# Changes to an antibody Fv against a LisH domain-containing protein

The target is a LisH domain-containing protein from Tritrichomonadida.

Target sequence: MEFLTGFIQSTQQSVVDGAQELAEEKNIKQKIFNEAQEYAQLIANHIKNPDSKPPPEFPPLPLDTDNDLIEYYFVLDFLESIGLKFSPTIFRYETQRTNEFVDRAFIRDSLNLRSYDKTPLLVQLIEEIRKSQEK

Starting Fv, with the heavy chain (HC) and light chain (LC) each numbered sequentially: VH: EVQLLESGGGLVQPGGSLRLSCAASGFTSNDKVMAWVRQAPGKGLEWVSLLRIKFNQIYYADSVKGRFTISRDNSKNTLFLQMNRLRVEDTAVYFCVRRSYPHGRTNFLWGRGTLVTVSS VL: DIQMTQSPSTLSASVGDRVTMTCRASQTINNELAWYQQKPGKAPKLLIYQASRLHSGIPSRFSGSGSGTEFTLTISSLQPDDVATYYCQQDPDLYTFGLGTKVEIK

This is the structural model for those sequences.
Amino acid sequence: MEFLTGFIQSTQQSVVDGAQELAEEKNIKQKIFNEAQEYAQLIANHIKNPDSKPPPEFPPLPLDTDNDLIEYYFVLDFLESIGLKFSPTIFRYETQRTNEFVDRAFIRDSLNLRSYDKTPLLVQLIEEIRKSQEK
Amino acid sequence: EVQLLESGGGLVQPGGSLRLSCAASGFTSNDKVMAWVRQAPGKGLEWVSLLRIKFNQIYYADSVKGRFTISRDNSKNTLFLQMNRLRVEDTAVYFCVRRSYPHGRTNFLWGRGTLVTVSS
Amino acid sequence: DIQMTQSPSTLSASVGDRVTMTCRASQTINNELAWYQQKPGKAPKLLIYQASRLHSGIPSRFSGSGSGTEFTLTISSLQPDDVATYYCQQDPDLYTFGLGTKVEIK
């Protein structure tokens, strides 16, 4: 009796926890969508009426050196490689690089990592570090 | 504005040698790859040799391996192609190509080409 | 070496037509493919890099798609200035080119 009751309660709680996580995800999605729509409306209004309030801008991330670009691409590649739905887009938006993509050819030419397969760049880097430590 | 200028082409007999040069005019970007690409008259583009600068990795097409040598000078502003034991099928316009990433954007800069004619 | 196969070798179309040409790699190159336009007596001009990225200054009627081994260049509305030979180039290993697609106006 007590084992079956505990099993049922644990299963019911797992379902409730899953439903709450999904609801929170949907709420975050809707909030992000609403904010993007508000931002787009501000842009449209400003184009139509230049005297209207301009949209707020995020300061652009300065990527002046090769190392800055390498860091940016590693983070973006990591976010995409673990399957996050929103983080890559938000990362591009908050850094003012909305059309940016991971340039694996740049990484190959800069760090001699593989560009041709889909192995995440961070995994490749860890593999290379481990190889050098074995010697 | 950077422009690439190839020089050293000309007429040579089979078995002869030529040395091609490629100089950049103006400010150079941070180049990552330097290459030679050739085009025989009326034919398509054929890569010849490639240098990946960071790790000094050098590659040759099978058709030129052992006969051609890619190099660059100490200033790193001039690319060379030493061509030995030239054959009639090496007749082509030779282009210098440089790959860089100005402001994080891929760019392939091409020279205007220099003609190499191998005939007896 | 990775071999690049382009088709068709020649393509004739009317002004305003949607034009497509293909490039196939002998093994996967992910998205590391460039498209070039070349007119007689000129150096090749970069149109598309990383399969789908439009190079600066290139008209938006040009577009690229594909990944892995199959790639397509599309001209949405052919213009007289687009008469040229088009080459694909693989990038991850070496700079192997396809044999080209010559585009003509009917």

All structures and shifts in binding are computed predictions, and none has been checked by experiment.

## Trial 1: HC R99Y

HC R99Y replaces a CDR-H3 arginine that lies close to the like charge of target R108. Predicted binding is reduced, and the starting design remains the reference. The variant cannot be placed reliably on the target, so its contacts are unknown. Any relief of repulsion is apparently outweighed, perhaps because a rigid ring fits less well than a flexible arginine.

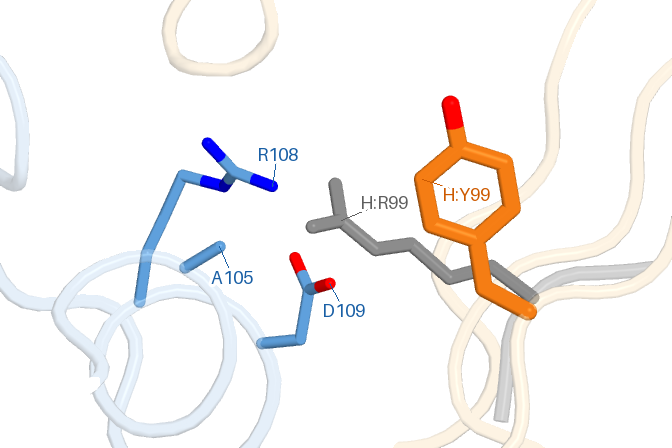
HC R99Y near target A105, R108 and D109, with the old side chain in gray, the new one in orange and target residues in blue. Here and below, any dashes link polar atoms that lie close in one sampled model; the text goes by what most predictions agree on, which may be fewer bonds.

## Trial 2: HC K32N and HC R105H

HC K32N replaces a CDR-H1 lysine that forms a salt bridge with target D66 and rests against D109. HC R105H replaces a CDR-H3 arginine paired with target E100. The combination is expected to hurt and is dropped. No dependable complex emerges. Losing positive charge opposite these acidic residues is a plausible cause, although the two changes cannot be separated.

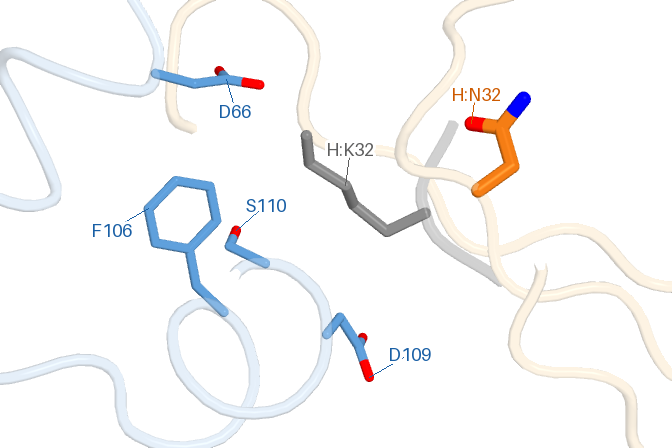
HC K32N with target D66, F106, D109 and S110.

## Trial 3: HC K54D and LC Q50Y

HC K54D reverses a CDR-H2 charge that only grazes target D109 and S110. LC Q50Y replaces a CDR-L2 glutamine that lies against target F101 and D103 and hydrogen-bonds to the latter. Predicted binding is improved, and both changes enter the reference.

LC Y50 keeps those contacts and adds hydrogen bonds to the backbone of target R104 and A105, while HC D54 stays peripheral. Elsewhere, LC P92 gains a backbone hydrogen bond to target R108, and LC E32 loses its salt bridge to that residue. Either the tyrosine's longer reach or the altered CDR-H2 charge could account for the gain.

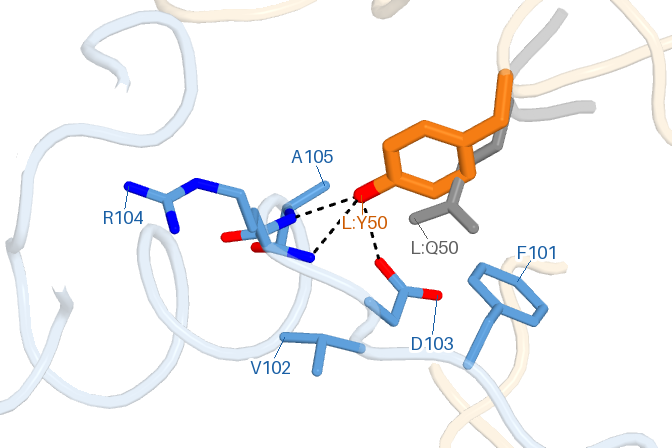
LC Q50Y with target F101, V102, D103, R104 and A105.

## Trial 4: HC R99P and LC P92W

HC R99P removes the arginine near target R108. LC P92W replaces a CDR-L3 proline that contacts target Y116 and bonds through its backbone to target R108. Predicted affinity is much lower, and neither change is kept. The modelled arrangement is too uncertain to interpret. A new proline could distort CDR-H3, and tryptophan could be too large for the space beside target Y116.

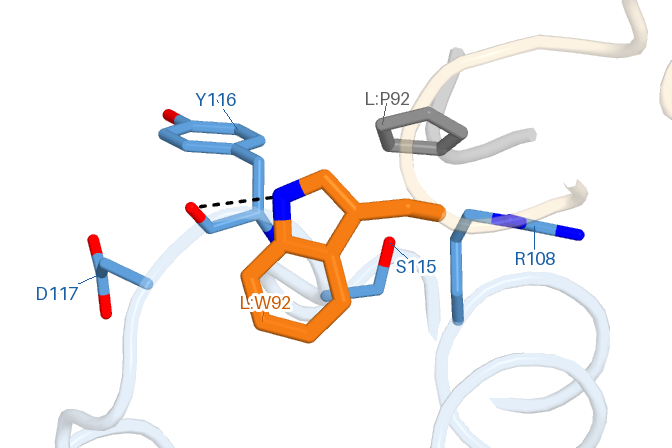
LC P92W with target R108, S115, Y116 and D117.

## Trial 5: LC P92V

LC P92V alone replaces the same proline, which touches target Y116 and R108. The variant comes out ahead in the prediction and becomes the reference.

LC V92 still rests against target Y116 but lacks the backbone bond. Farther away, HC N30 gains a hydrogen bond to target D66 and HC F55 reaches target D109, while HC R52 loses its salt bridge to D109. These mixed shifts give no clear explanation. A modest hydrophobic side chain may suit the target's tyrosine while freeing the loop from proline's constraint.

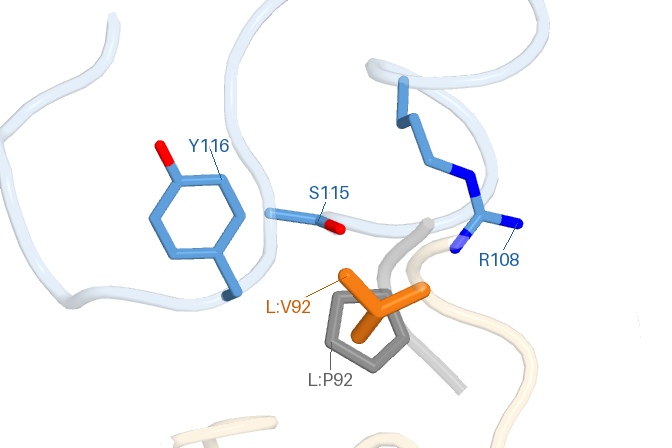
LC P92V with target R108, S115 and Y116.

## Trial 6: HC V33I and HC R52G

HC V33I enlarges a CDR-H1 residue in marginal contact with target D109. HC R52G removes a CDR-H2 side chain that hydrogen-bonds to target N112 and the backbone of target R108. The pair is far inferior by the score and is discarded. No trustworthy binding geometry is obtained. Loss of the arginine's hydrogen bonds is a likely cost, though crowding by isoleucine cannot be excluded.

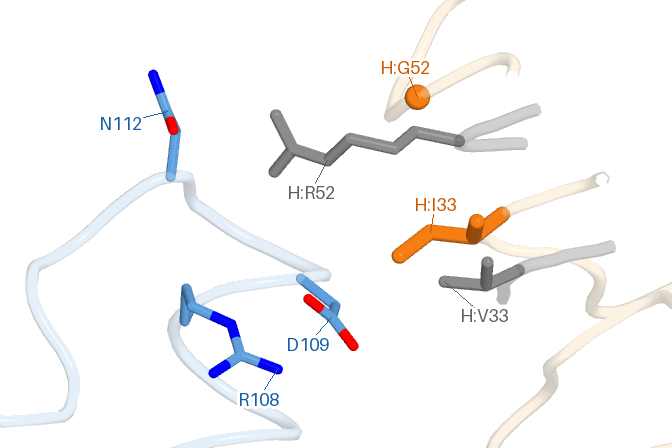
HC R52G and HC V33I with target R108, D109 and N112.

## Trial 7: HC R52H, HC D54N, HC F55L and LC R53D

In CDR-H2, HC R52H replaces the partner of target R108 and N112, HC D54N neutralizes a charge near target D66, and HC F55L removes a ring lying across target D109 through N112. In CDR-L2, LC R53D replaces an arginine resting on target F101. Predicted binding is sharply reduced, so the reference stands.

The new contacts cannot be assigned with confidence. Histidine may lack the arginine's reach, and leucine and aspartate may cover less target surface, but no single change can be blamed.

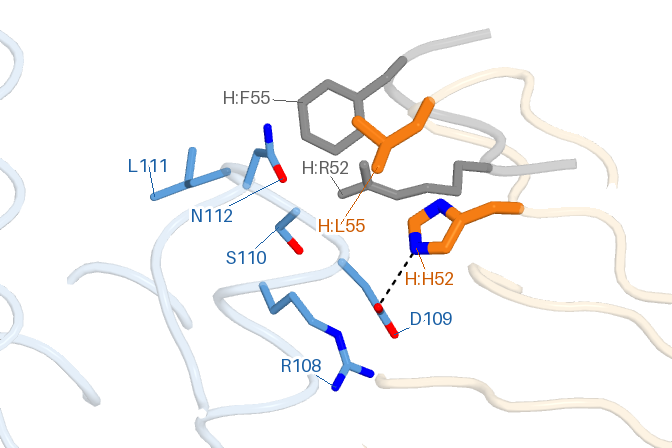
HC F55L and HC R52H with target R108, D109, S110, L111 and N112.

## Trial 8: LC D91Y

LC D91Y replaces a CDR-L3 aspartate that holds target R108 through a salt bridge and a backbone hydrogen bond. The change is expected to help and is carried forward.

LC Y91 gives up the salt bridge, keeps the backbone bond and settles against target A105. HC Y101 also contacts target A105, and HC R52 regains its salt bridge to target D109. Covering the small, nonpolar alanine with a ring appears to be worth more than the charge pair at this position.

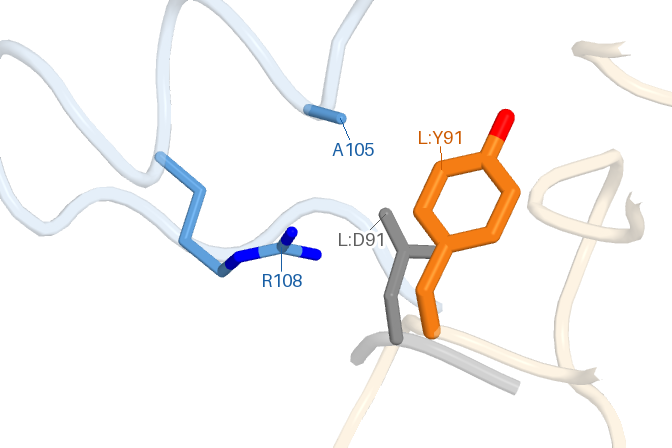
LC D91Y with target A105 and R108.

## Trial 9: HC R105S and LC R53E

HC R105S shortens an arginine that pairs with target E100, bonds to the backbone of target N99 and touches target F101. LC R53E reverses the charge of another residue lying against that phenylalanine. The variant comes out behind in the prediction and is set aside.

HC S105 makes no persistent contact with the target, whereas LC E53 still meets target F101. The lost arginine contacts probably matter, and added negative charge near target E100 may also contribute.

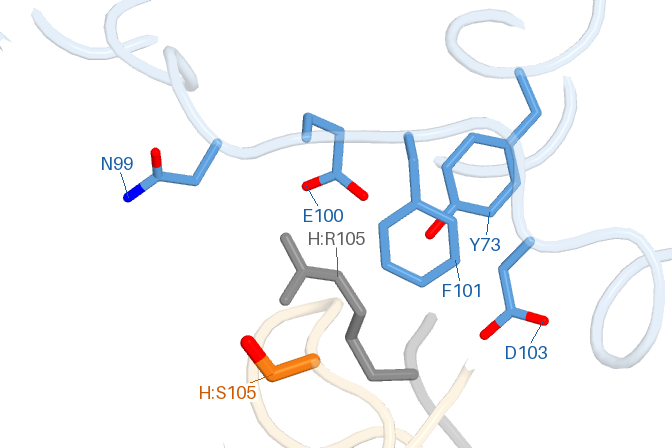
HC R105S with target Y73, N99, E100, F101 and D103.

## Trial 10: LC Y50Q

LC Y50Q restores the original glutamine. In the current reference, the tyrosine contacts target F101 and D103 and bonds to the backbone of target V102. Predicted binding is essentially unchanged, and the reference keeps tyrosine.

LC Q50 makes the same contacts, suggesting that either side chain serves here. The gain in trial 3 may therefore owe something to HC K54D, although the surrounding design has since changed.

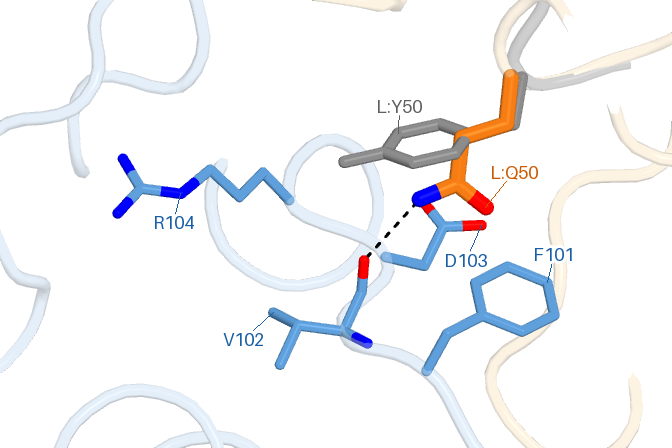
LC Y50Q with target F101, V102, D103 and R104.

## Trial 11: HC V33D

HC V33D puts an acid in place of the valine that lightly brushes target D109. Predicted affinity is lower, and valine is retained. HC D33 sits near the like charge of target D109. HC R52 loses its hydrogen bonds to target R108 and N112, and HC F55 loses contact with target L111. Repulsion probably unsettles the neighboring CDR-H2 contacts.

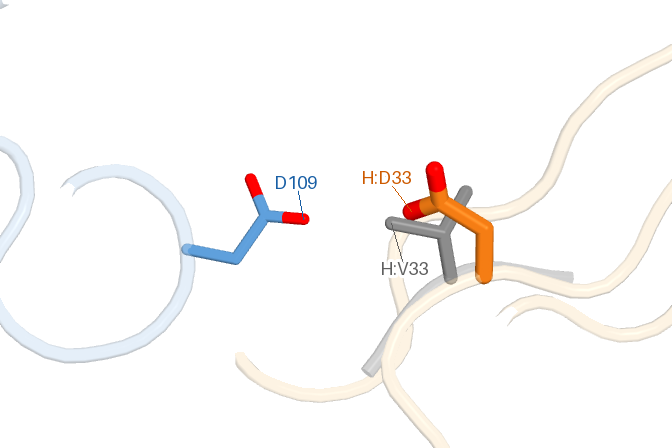
HC V33D with target D109.

## Trial 12: LC V92I

LC V92I lengthens the valine that touches target Y116 and, in this reference, bonds through its backbone to target R108. The variant is about level in the prediction and is not adopted. LC I92 keeps the contact with target Y116 but not the bond, and LC N30 no longer lies against that tyrosine. LC R53 gains a bond to the backbone of target N99. The extra carbon seems tolerated without net benefit.

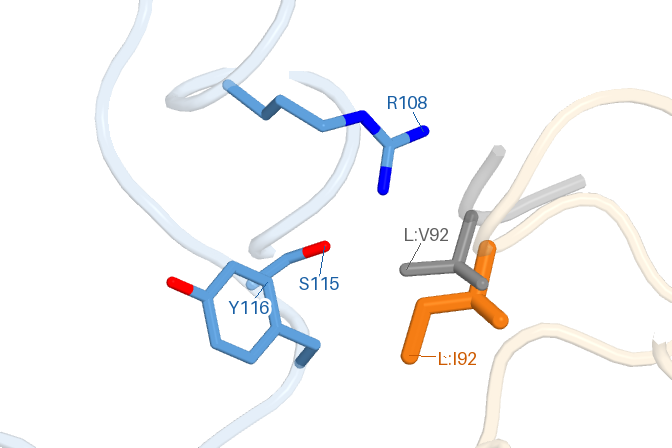
LC V92I with target R108, S115 and Y116.

## Trial 13: HC N30S, HC T106S, LC N30M and LC V92I

HC N30S alters a CDR-H1 residue that now only skims target D66, and HC T106S trims a CDR-H3 residue hydrogen-bonded to target D103. LC N30M replaces a CDR-L1 asparagine that touches target Y116 and bonds to the backbone of target S115 and Y116. LC V92I again lengthens the valine beside target R108 and Y116. Predicted affinity is higher, and all four changes enter the reference.

LC M30 trades the hydrogen bonds for contact along target Y116, D117 and K118, and LC I92 remains against the tyrosine. HC S30 and HC S106 make only faint contacts. HC R99 loses both its proximity to target R108 and a salt bridge to target D109. Methionine's broader coverage is a plausible source of the gain, since LC V92I alone is neutral, but this trial does not isolate it.

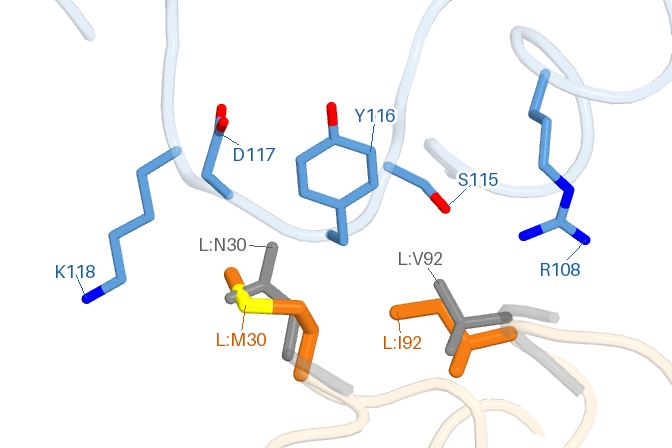
LC N30M and LC V92I with target R108, S115, Y116, D117 and K118.

## Trial 14: HC S30P

HC S30P replaces the serine at the fringe of target D66. Predicted binding is about the same, and serine stays. HC P30 has no lasting target contact, while HC R99 recovers its salt bridge to target D109. Position HC 30 appears to contribute little directly.

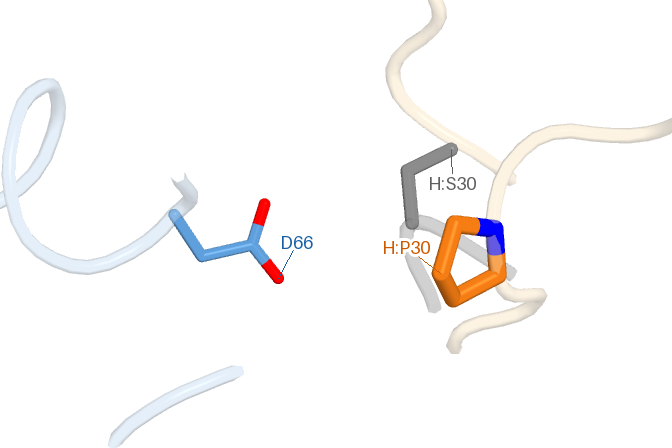
HC S30P with target D66.

## Final design and predicted preferences

The best design is that of trial 13, which is far superior to the start by the score and has a confidently modelled interface. It carries HC N30S, K54D and T106S, together with LC N30M, Q50Y, D91Y and P92I.

Final sequence: VH: EVQLLESGGGLVQPGGSLRLSCAASGFTSSDKVMAWVRQAPGKGLEWVSLLRIDFNQIYYADSVKGRFTISRDNSKNTLFLQMNRLRVEDTAVYFCVRRSYPHGRSNFLWGRGTLVTVSS VL: DIQMTQSPSTLSASVGDRVTMTCRASQTIMNELAWYQQKPGKAPKLLIYYASRLHSGIPSRFSGSGSGTEFTLTISSLQPDDVATYYCQQYIDLYTFGLGTKVEIK

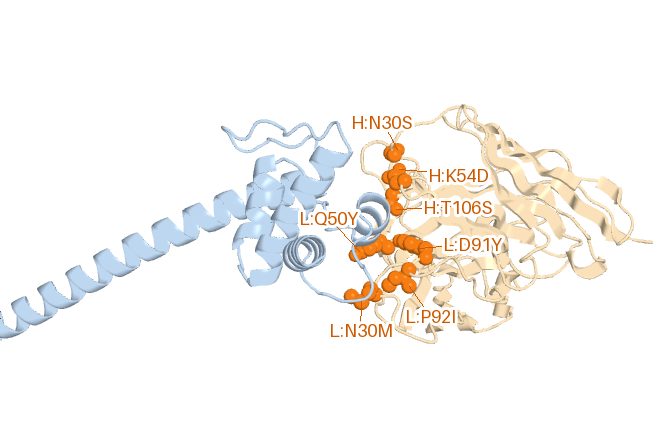
The final complex, with the target in pale blue, the binder in pale orange and side chains that differ from the start as orange spheres.

On the light chain, the predictions favor nonpolar coverage. The clearest evidence supports tyrosine at LC 91 against target A105 and valine or isoleucine at LC 92 against target Y116. Methionine at LC 30 may extend that patch. LC Y49, LC R53 and either tyrosine or glutamine at LC 50 surround target F101, while LC E32 supplies an acid for target R108.

On the heavy chain, they favor keeping long basic side chains: HC K32 opposite target D66, HC R52 at target R108 and N112, and HC R99 and R105, although the last two are not among the final model's main contacts. The aromatic HC F55 covers target D109 through N112, and HC Y101 engages target F106 and D109. Of these binder residues, only HC R99 is tested alone, and HC Y101 is never varied.

The predictions disfavor an acid at HC 33 and tyrosine at HC 99. They also disfavor combinations that strip the basic residues, shrink HC R52 or HC F55, or pair proline at HC 99 with tryptophan at LC 92.